Engineer: The target is threonylcarbamoyl-AMP synthase from an Acidobacteriota bacterium: MIITLETIDDKSLNGIAACLKSGGVIAYPTDTIYGMGCLASDSRAIEKIFKLKARDETKPMSLLCSSHDMLSKYCQPLTPIKKDLLRRLLPGPYTFILSANGNVPPALVGEPRKTVGLRIPRHDFCISIANYLNEAIITTSVNRSGEIPLNDPLAIDASFGSDLDAIVIHEPPLGQSSTILDITGEMPILIRAGAGIWPLS

The starting nanobody is: QVQLQESGGGLVQAGGSLRLSCAASGTTFSAFDFGWYRQAPGKERELVAGINRDGVTAYADSVKSRFTISRDNAKNTVYLQMNSLKPEDTAVYYCAANSEDMGYTPYWGQGTQVTVSS

In silico complex, binder last:
């Protein structure tokens, strides 16, 4: 079912939130590209996403957070330097690889280093839905393994509409993947060049 | 297990050019994201340029417009074209490879020396 949002408020979010709480899998816009996701706490829905994408379970998917407070619930304690970096760049088109803590769903922990990918997208829907739920949601590209990620909601509906519980339309994404930075160590390491500017001037 | 071999370093006069190569073996090249880093004596290793598997690039401000990173998936090789070289570009240059499948731990080459004389 396609859901077009002109405004973001509790009324418009209520149906989408109920879908996610019922084990639903949705496609939704981000600041970078369309994501596919479910509630982070829903292990059955996470398994459904892995199967739907035919994704190798050793390839971790990331968590979408609404705030720095929510993000910090999924990683080991951050040094002041790392907190400052995250506050400068998030919300934004970045995925940060951090040391995972016990709140990360086991299927999303990067082995062997026990890592987690974390995002706060610069997108009103992403911030609002995760904040409304007070819980992170899964974020991964909308594709089957080996295929080009879809970023057009009509194309997503044509390819995945029977497998998705909702497809959200709101502000369209930029069309480039996120920049991935590993900050588990003392120095940031660029893992993937993307939409986020790096290095900073 | 990924192995990276840098080449193309050497001594060059200021204003000159060099092309570094990084040959990758031991895995599927097209699935990897790559970067060039450099380390001058007494300094920390710093990013020079990065290129993802889709060809999206990133550059340090100090090398922007002078350096170009590229990849040739058919030859399993990443290149760094360095133009308008300056004495402050003198460093050991390292190739790095990353993949989601490997827990985001980079693989490093052994490095190649670039020395720019005035």
């Amino acid at each position: 079912m396609i859901i077009t949002l002109e405004t973001i408020d509790d009324k418009s979010l209520n149906g989408i939130a109920a879908c996610l709480k019922s084990g639903g899998v949705i496609a939704y816009p981000t600041d970078t590209i369309y994501g596919m996701g479910c509630l982070a706490s829903d292990s059955r829905a996470i398994e459904k996403i892995f199967k739907l994408k035919a994704r190798d379970e050793t390839k971790p998917m990331s968590l979408l957070c609404s705030s720095h407070d929510m993000l910090s619930k999924y990683c080991q304690p951050l040094t002041p330097i790392k907190k400052d970096l995250l506050r400068r760049l998030l919300p934004g088109p970045y995925t940060f690889i951090l040391s995972a803590n016990g709140n990360v769903p086991p299927a999303l922990v990067g082995e062997p280093r026990k890592t987690v990918g974390l995002r706060i997208p610069r997108h009103d829907f992403c911030i609002s839905i995760a904040n409304y739920l007070n819980e992170a949601i899964i974020t991964t590209s909308v594709n089957r393994s080996g295929e080009i990620p879809l970023n057009d909601p009509l194309a997503i509906d044509a390819s995945f509409g029977s497998d998705l519980d909702a497809i959200v339309i709101h502000e369209p994404p930029l069309g480039q993947s996120s920049t991935i930075l590993d900050i588990t160590g003392e120095m940031p390491i660029l893992i993937r060049a993307g939409a986020g500017i790096w290095p900073l001037s | 297990q990924v192995q990276l071999q840098e080449s193309g370093g050497g001594l060059v006069q200021a204003g000159g050019s060099l092309r570094l190569s990084c040959a990758a073996s031991g895995t599927t090249f097209s699935a990897f994201d790559f970067g060039w880093y450099r380390q001058a004596p007494g300094k920390e290793r710093e990013l020079v340029a990065g290129i993802n598997r889709d060809g999206v690039t990133a550059y340090a401000d100090s090398v922007k417009s002078r350096f170009t990173i590229s990849r040739d998936n058919a030859k399993n090789t990443v290149y760094l074209q360095m133009n308008s070289l300056k004495p402050e570009d003198t460093a050991v240059y390292y190739c790095a490879a990353n993949s989601e499948d490997m827990g985001y731990t980079p693989y490093w080459g052994q490095g190649t020396q670039v020395t720019v004389s005035s």

How does it sit?

Analyst: Every structure and binding effect here is computed rather than measured. Numbering runs sequentially along each chain, not by an antibody scheme. The binder's Y37 and N52 hydrogen-bond to the backbone of target L190 and A193, respectively. Binder L47 rests against L190, N98 against I191, D33 against R192 and V56 against G194, while Y104 meets target I97 and I180.

Engineer: The first step is M102R in CDR3, where methionine has no stable target contact. What happens?

Analyst: It is predicted to boost binding greatly and becomes the baseline, the design that further mutations build on. Arginine only grazes target E111, P112 and R113, but the pose shifts and binder R45 meets target M187. The benefit may come from that repositioning.

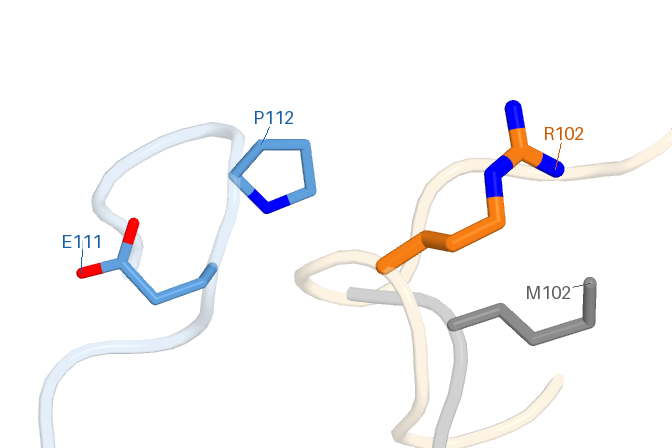
M102R is shown with the old side chain gray, the new one orange, and target E111 and P112 blue. Dashes in these pictures mark polar contacts in a single prediction; the discussion ignores those that don't recur across predictions.

Engineer: Next come D33G, N52K, R102P and Y104E together. Binder D33 and N52 touch target R192, N52 bonds to A193, R102 skims E111 through R113, and Y104 contacts P60, I97, I191 and R113.

Analyst: By the model, this variant is far less likely to bind, so the baseline stays. It cannot be placed reliably, and no single mutation can be blamed.

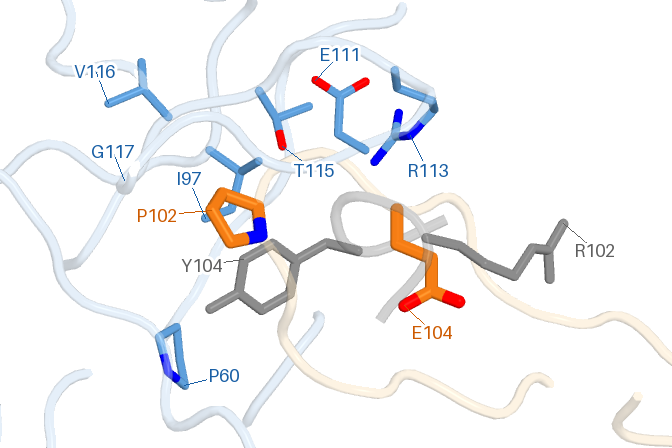
Y104E and R102P are overlaid on the earlier pose near target P60, I97, E111 and R113.

Engineer: What about D33N alone, in CDR1, where aspartate lies against target R192?

Analyst: Predicted binding diminishes sharply, and the mutation is dropped. No dependable pose emerges. Asparagine keeps the size but removes the negative charge, which may matter beside arginine in this design.

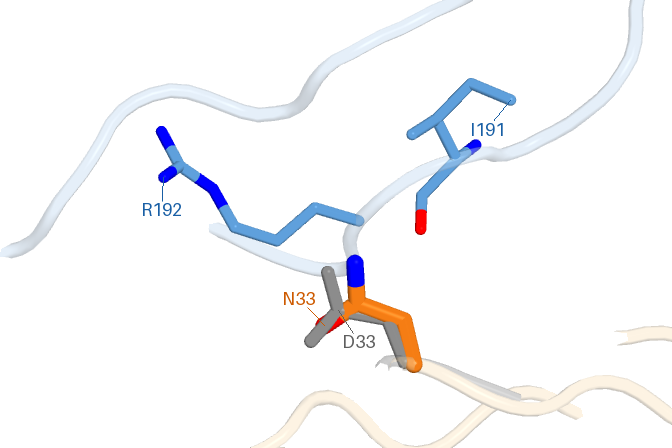
D33N is overlaid on the earlier pose beside target I191 and R192.

Engineer: And E100S in CDR3? The glutamate rests on target P60.

Analyst: That is much less likely to bind, by the model, so E100 stays. Serine touches target T58 instead, and may lack the reach or charge this position needs.

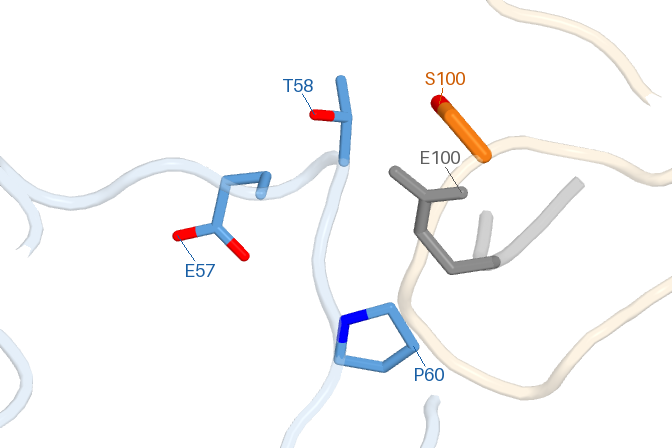
E100S appears with target E57, T58 and P60.

Engineer: R102G removes the side chain that brushes target E111, P112 and R113. How does it fare?

Analyst: It is predicted to diminish binding greatly, and arginine is retained. Glycine makes a backbone hydrogen bond to target S62 in a different pose. Its flexibility may let the loop settle less favorably.

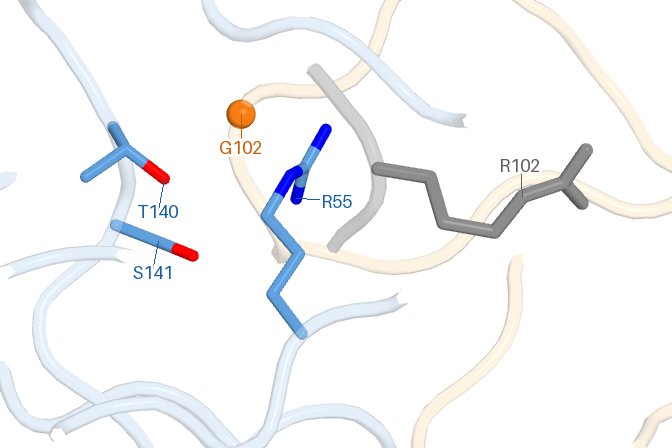
R102G appears near target R55, T140 and S141, with the old binder overlaid on the new pose.

Engineer: Now Y104H in CDR3. Tyrosine lies against target P60, I97 and I191, with a backbone hydrogen bond to R113.

Analyst: The model makes this more likely to bind, and it becomes the baseline. Histidine keeps that bond and meets target P112. Binder R102 gains hydrogen bonds to target S62 and T115 and contact with I97, although binder T105 loses its bond to R113. The smaller ring may make room for R102.

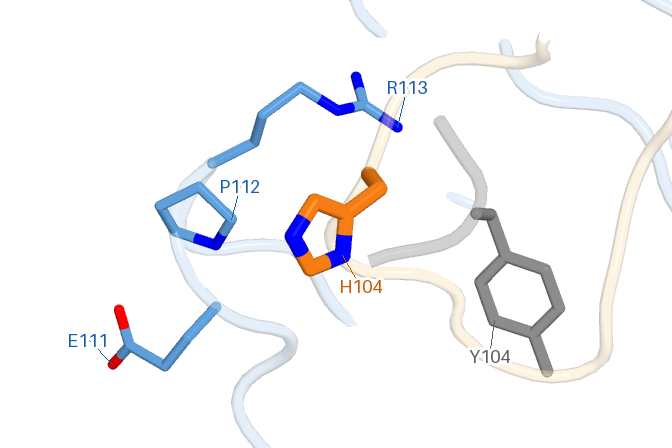
Y104H appears with target E111, P112 and R113, with the old binder overlaid on the new pose.

Engineer: What of E100G, R102M, G103Y and T105Q together? In this CDR3 stretch, E100 touches target K59, R102 engages S62, I97 and T115, G103 hydrogen-bonds to R113, and T105 leans on R113.

Analyst: Computed binding is greatly diminished, so none is kept. G100 grazes target I191, M102 contacts P60, I97, T115 and G117, Y103 spreads across T58, P60 and V109 through E111, and Q105 stays against R113. The added packing may not repay the lost hydrogen bonds, but the individual effects are inseparable.

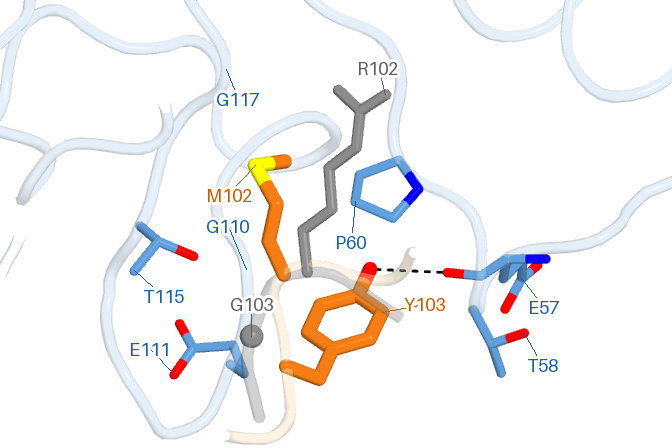
R102M and G103Y are shown with target T58, P60, G110, E111 and T115.

Engineer: Then D33N is tried on the H104 baseline, where aspartate still touches target R192.

Analyst: Again the variant is far less likely to bind, by the model, and is set aside. With no trustworthy pose, the lost charge remains only a possible explanation.

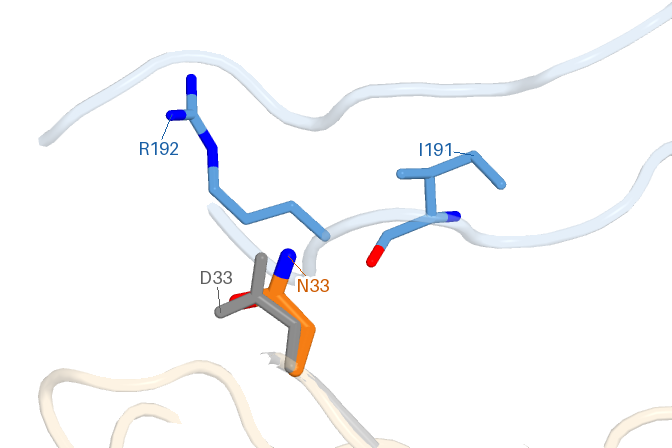
D33N is superimposed on the earlier pose with target I191 and R192.

Engineer: How about N52G in CDR2? Asparagine sits against target A193 and hydrogen-bonds to its backbone.

Analyst: This is predicted to diminish binding severely, so N52 remains. Glycine has no lasting contact, and the bonds from binder D61 to target S201 and binder N98 to target I191 also disappear. That suggests N52 anchors this whole edge.

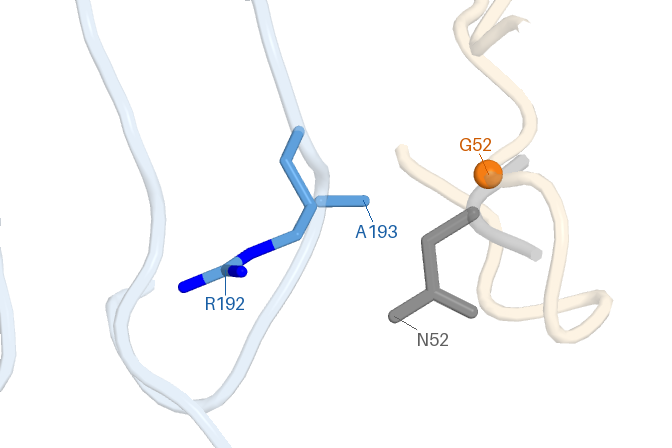
N52G is shown beside target R192 and A193.

Engineer: A58V is also in CDR2, where alanine lightly contacts target L190, A193 and W198.

Analyst: Predicted binding is essentially unchanged, and the baseline keeps alanine. Valine fits more closely against L190 and A193, but binder L47 trades target P199 for W198, and binder D61 loses its S201 bond. The gains and losses may cancel.

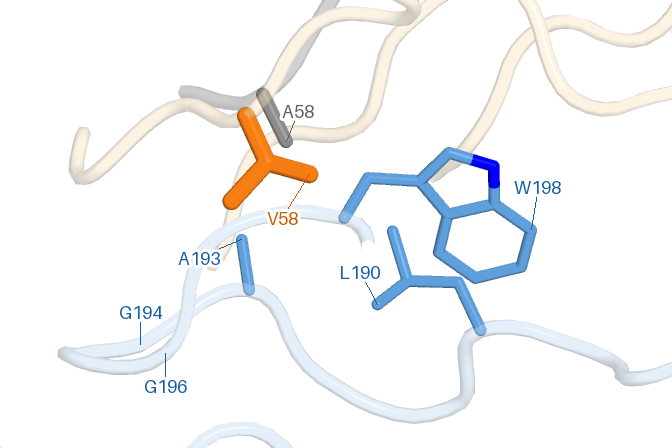
A58V appears among target L190, A193 and W198.

Engineer: Next are D33G, G50R, E100P and G103N. Binder D33 touches target R192, G50 in CDR2 skims L190 and A193, E100 meets K59, and G103 bonds to R113.

Analyst: Together they leave the design much less likely to bind, by the model, and are discarded. No reliable placement results, so contacts cannot explain it. Replacing glycines might crowd the interface.

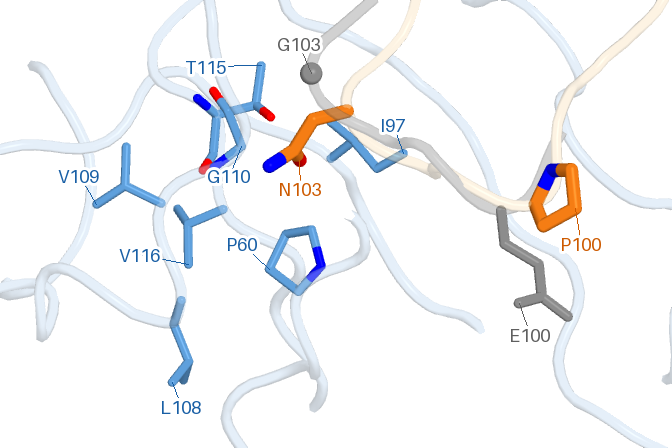
G103N and E100P are overlaid on the earlier pose near target P60, I97, V109 and T115.

Engineer: And E100P by itself, replacing the glutamate against target K59?

Analyst: That alone greatly diminishes predicted binding, so glutamate stays. The pose is uncertain. Like serine, proline removes a long acidic side chain, and it may also distort the loop.

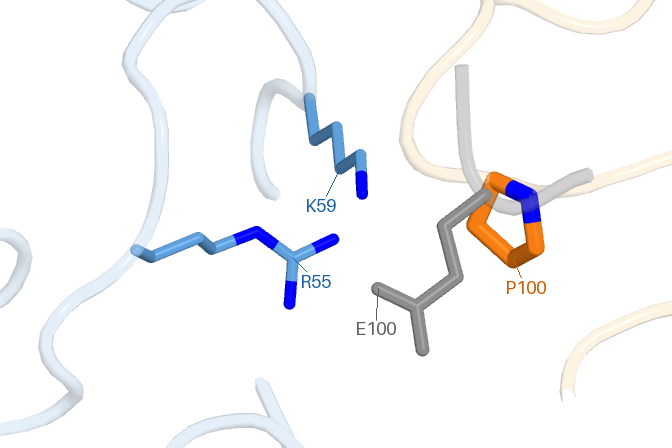
E100P is overlaid on the earlier pose near target R55 and K59.

Engineer: This step combines A31I, F32Y and D33N in CDR1 with N98A in CDR3. The first two positions have no regular contact, D33 touches target R192, and N98 rests on I191 and bonds to its backbone.

Analyst: The combination is predicted to boost binding, and all four enter the baseline. I31 and Y32 still make no stable contact. N33 now hydrogen-bonds to the backbone of target I191, while A98 keeps the packing there. Binder E100 and N52 gain contact with target R192, although R102 leaves S62, I97 and T115. Perhaps N33 is tolerated now because it inherits the bond from N98 while E100 supplies the charge near R192. No variant isolates the cause.

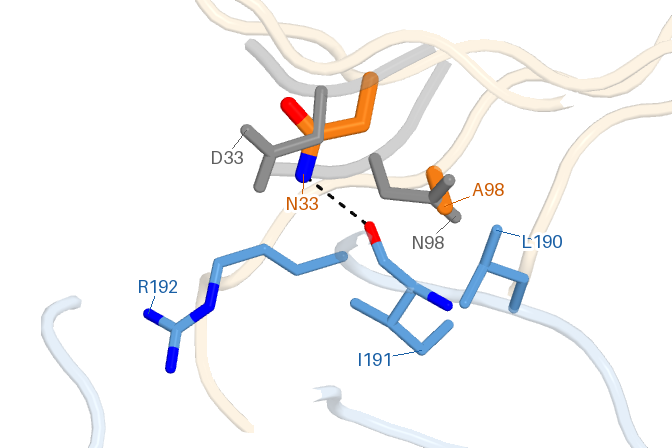
N98A and D33N appear with target L190, I191 and R192.

Engineer: What does N52L do? Asparagine now touches target R192 and A193, still bonding to the latter's backbone.

Analyst: By the model, binding becomes far less likely, and N52 is kept. The variant finds no convincing pose. Leucine has similar bulk but, like glycine, no side-chain hydrogen bond, which suggests that bond matters.

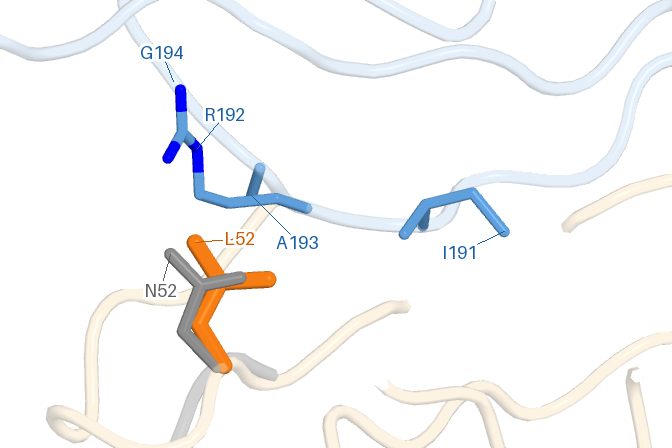
N52L is overlaid on the earlier pose beside target I191 through G194.

Engineer: And N33A, at the asparagine bonded to the backbone of target I191?

Analyst: It is predicted to diminish binding steeply, so N33 stays. Alanine only brushes I191. Binder R102 regains target S62 and I97 but loses a bond to A107. The missing I191 bond is a likely cause.

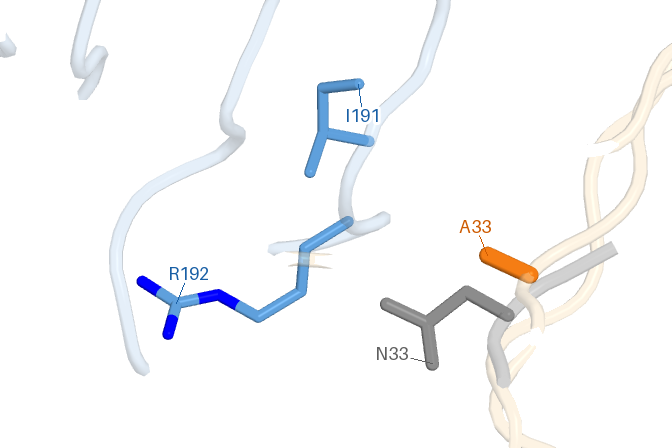
N33A is shown with target I191 and R192.

Engineer: What about T105I in CDR3, where threonine hydrogen-bonds to target R113?

Analyst: The model rates it less likely to bind, and threonine remains. Isoleucine touches R113 without bonding, and binder Y37, L47 and R102 lose interactions with target M187, P199 and A107, despite new contacts elsewhere. The hydroxyl probably helps here, though the Y104H step shows its bond can be traded away.

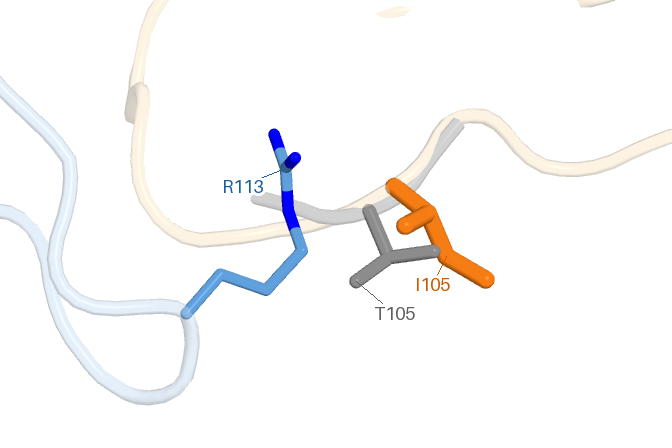
T105I appears beside target R113.

Engineer: Which design comes out best overall?

Analyst: The one carrying A31I, F32Y, D33N, N98A, M102R and Y104H: QVQLQESGGGLVQAGGSLRLSCAASGTTFSIYNFGWYRQAPGKERELVAGINRDGVTAYADSVKSRFTISRDNAKNTVYLQMNSLKPEDTAVYYCAAASEDRGHTPYWGQGTQVTVSS

By the model, it is far more likely to bind than the start, and its interface is confidently predicted.

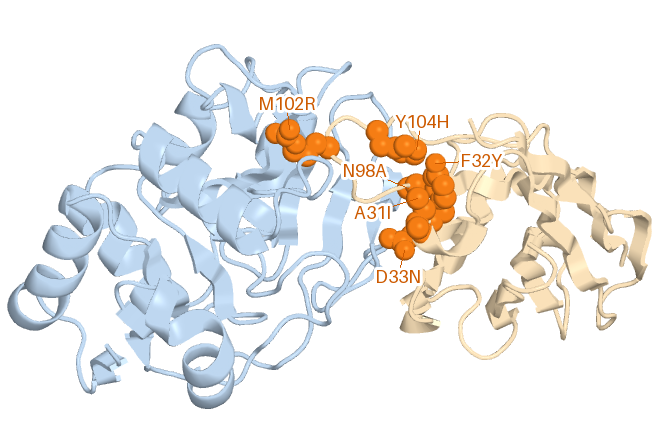
The whole final complex shows the target pale blue, the binder pale orange, and side chains that differ from the start as orange spheres.

Engineer: So what does this target want from a binder?

Analyst: The predictions favor polar side chains that hydrogen-bond to its exposed backbone: binder Y37 to L190, N33 to I191 and N52 to A193. N33 is favored only in the combination that includes A98; the earlier baselines prefer aspartate. Around these bonds, binder L47, P106 and W108 cover target M187, I189, L190 and P199, though those binder positions go untested.

In CDR3, they favor glutamate at 100, which ends in a salt bridge with target R192, and arginine at 102, which reaches the backbone of target E57, A107 and V109. Histidine is preferred to tyrosine at 104 and threonine to isoleucine at 105, both bonding to target R113. They argue against glycine or leucine at 52, alanine at 33, serine or proline at 100, and glycine at 102. Extra hydrophobic contact brings no predicted gain in the steps where it costs hydrogen bonds and replaces none.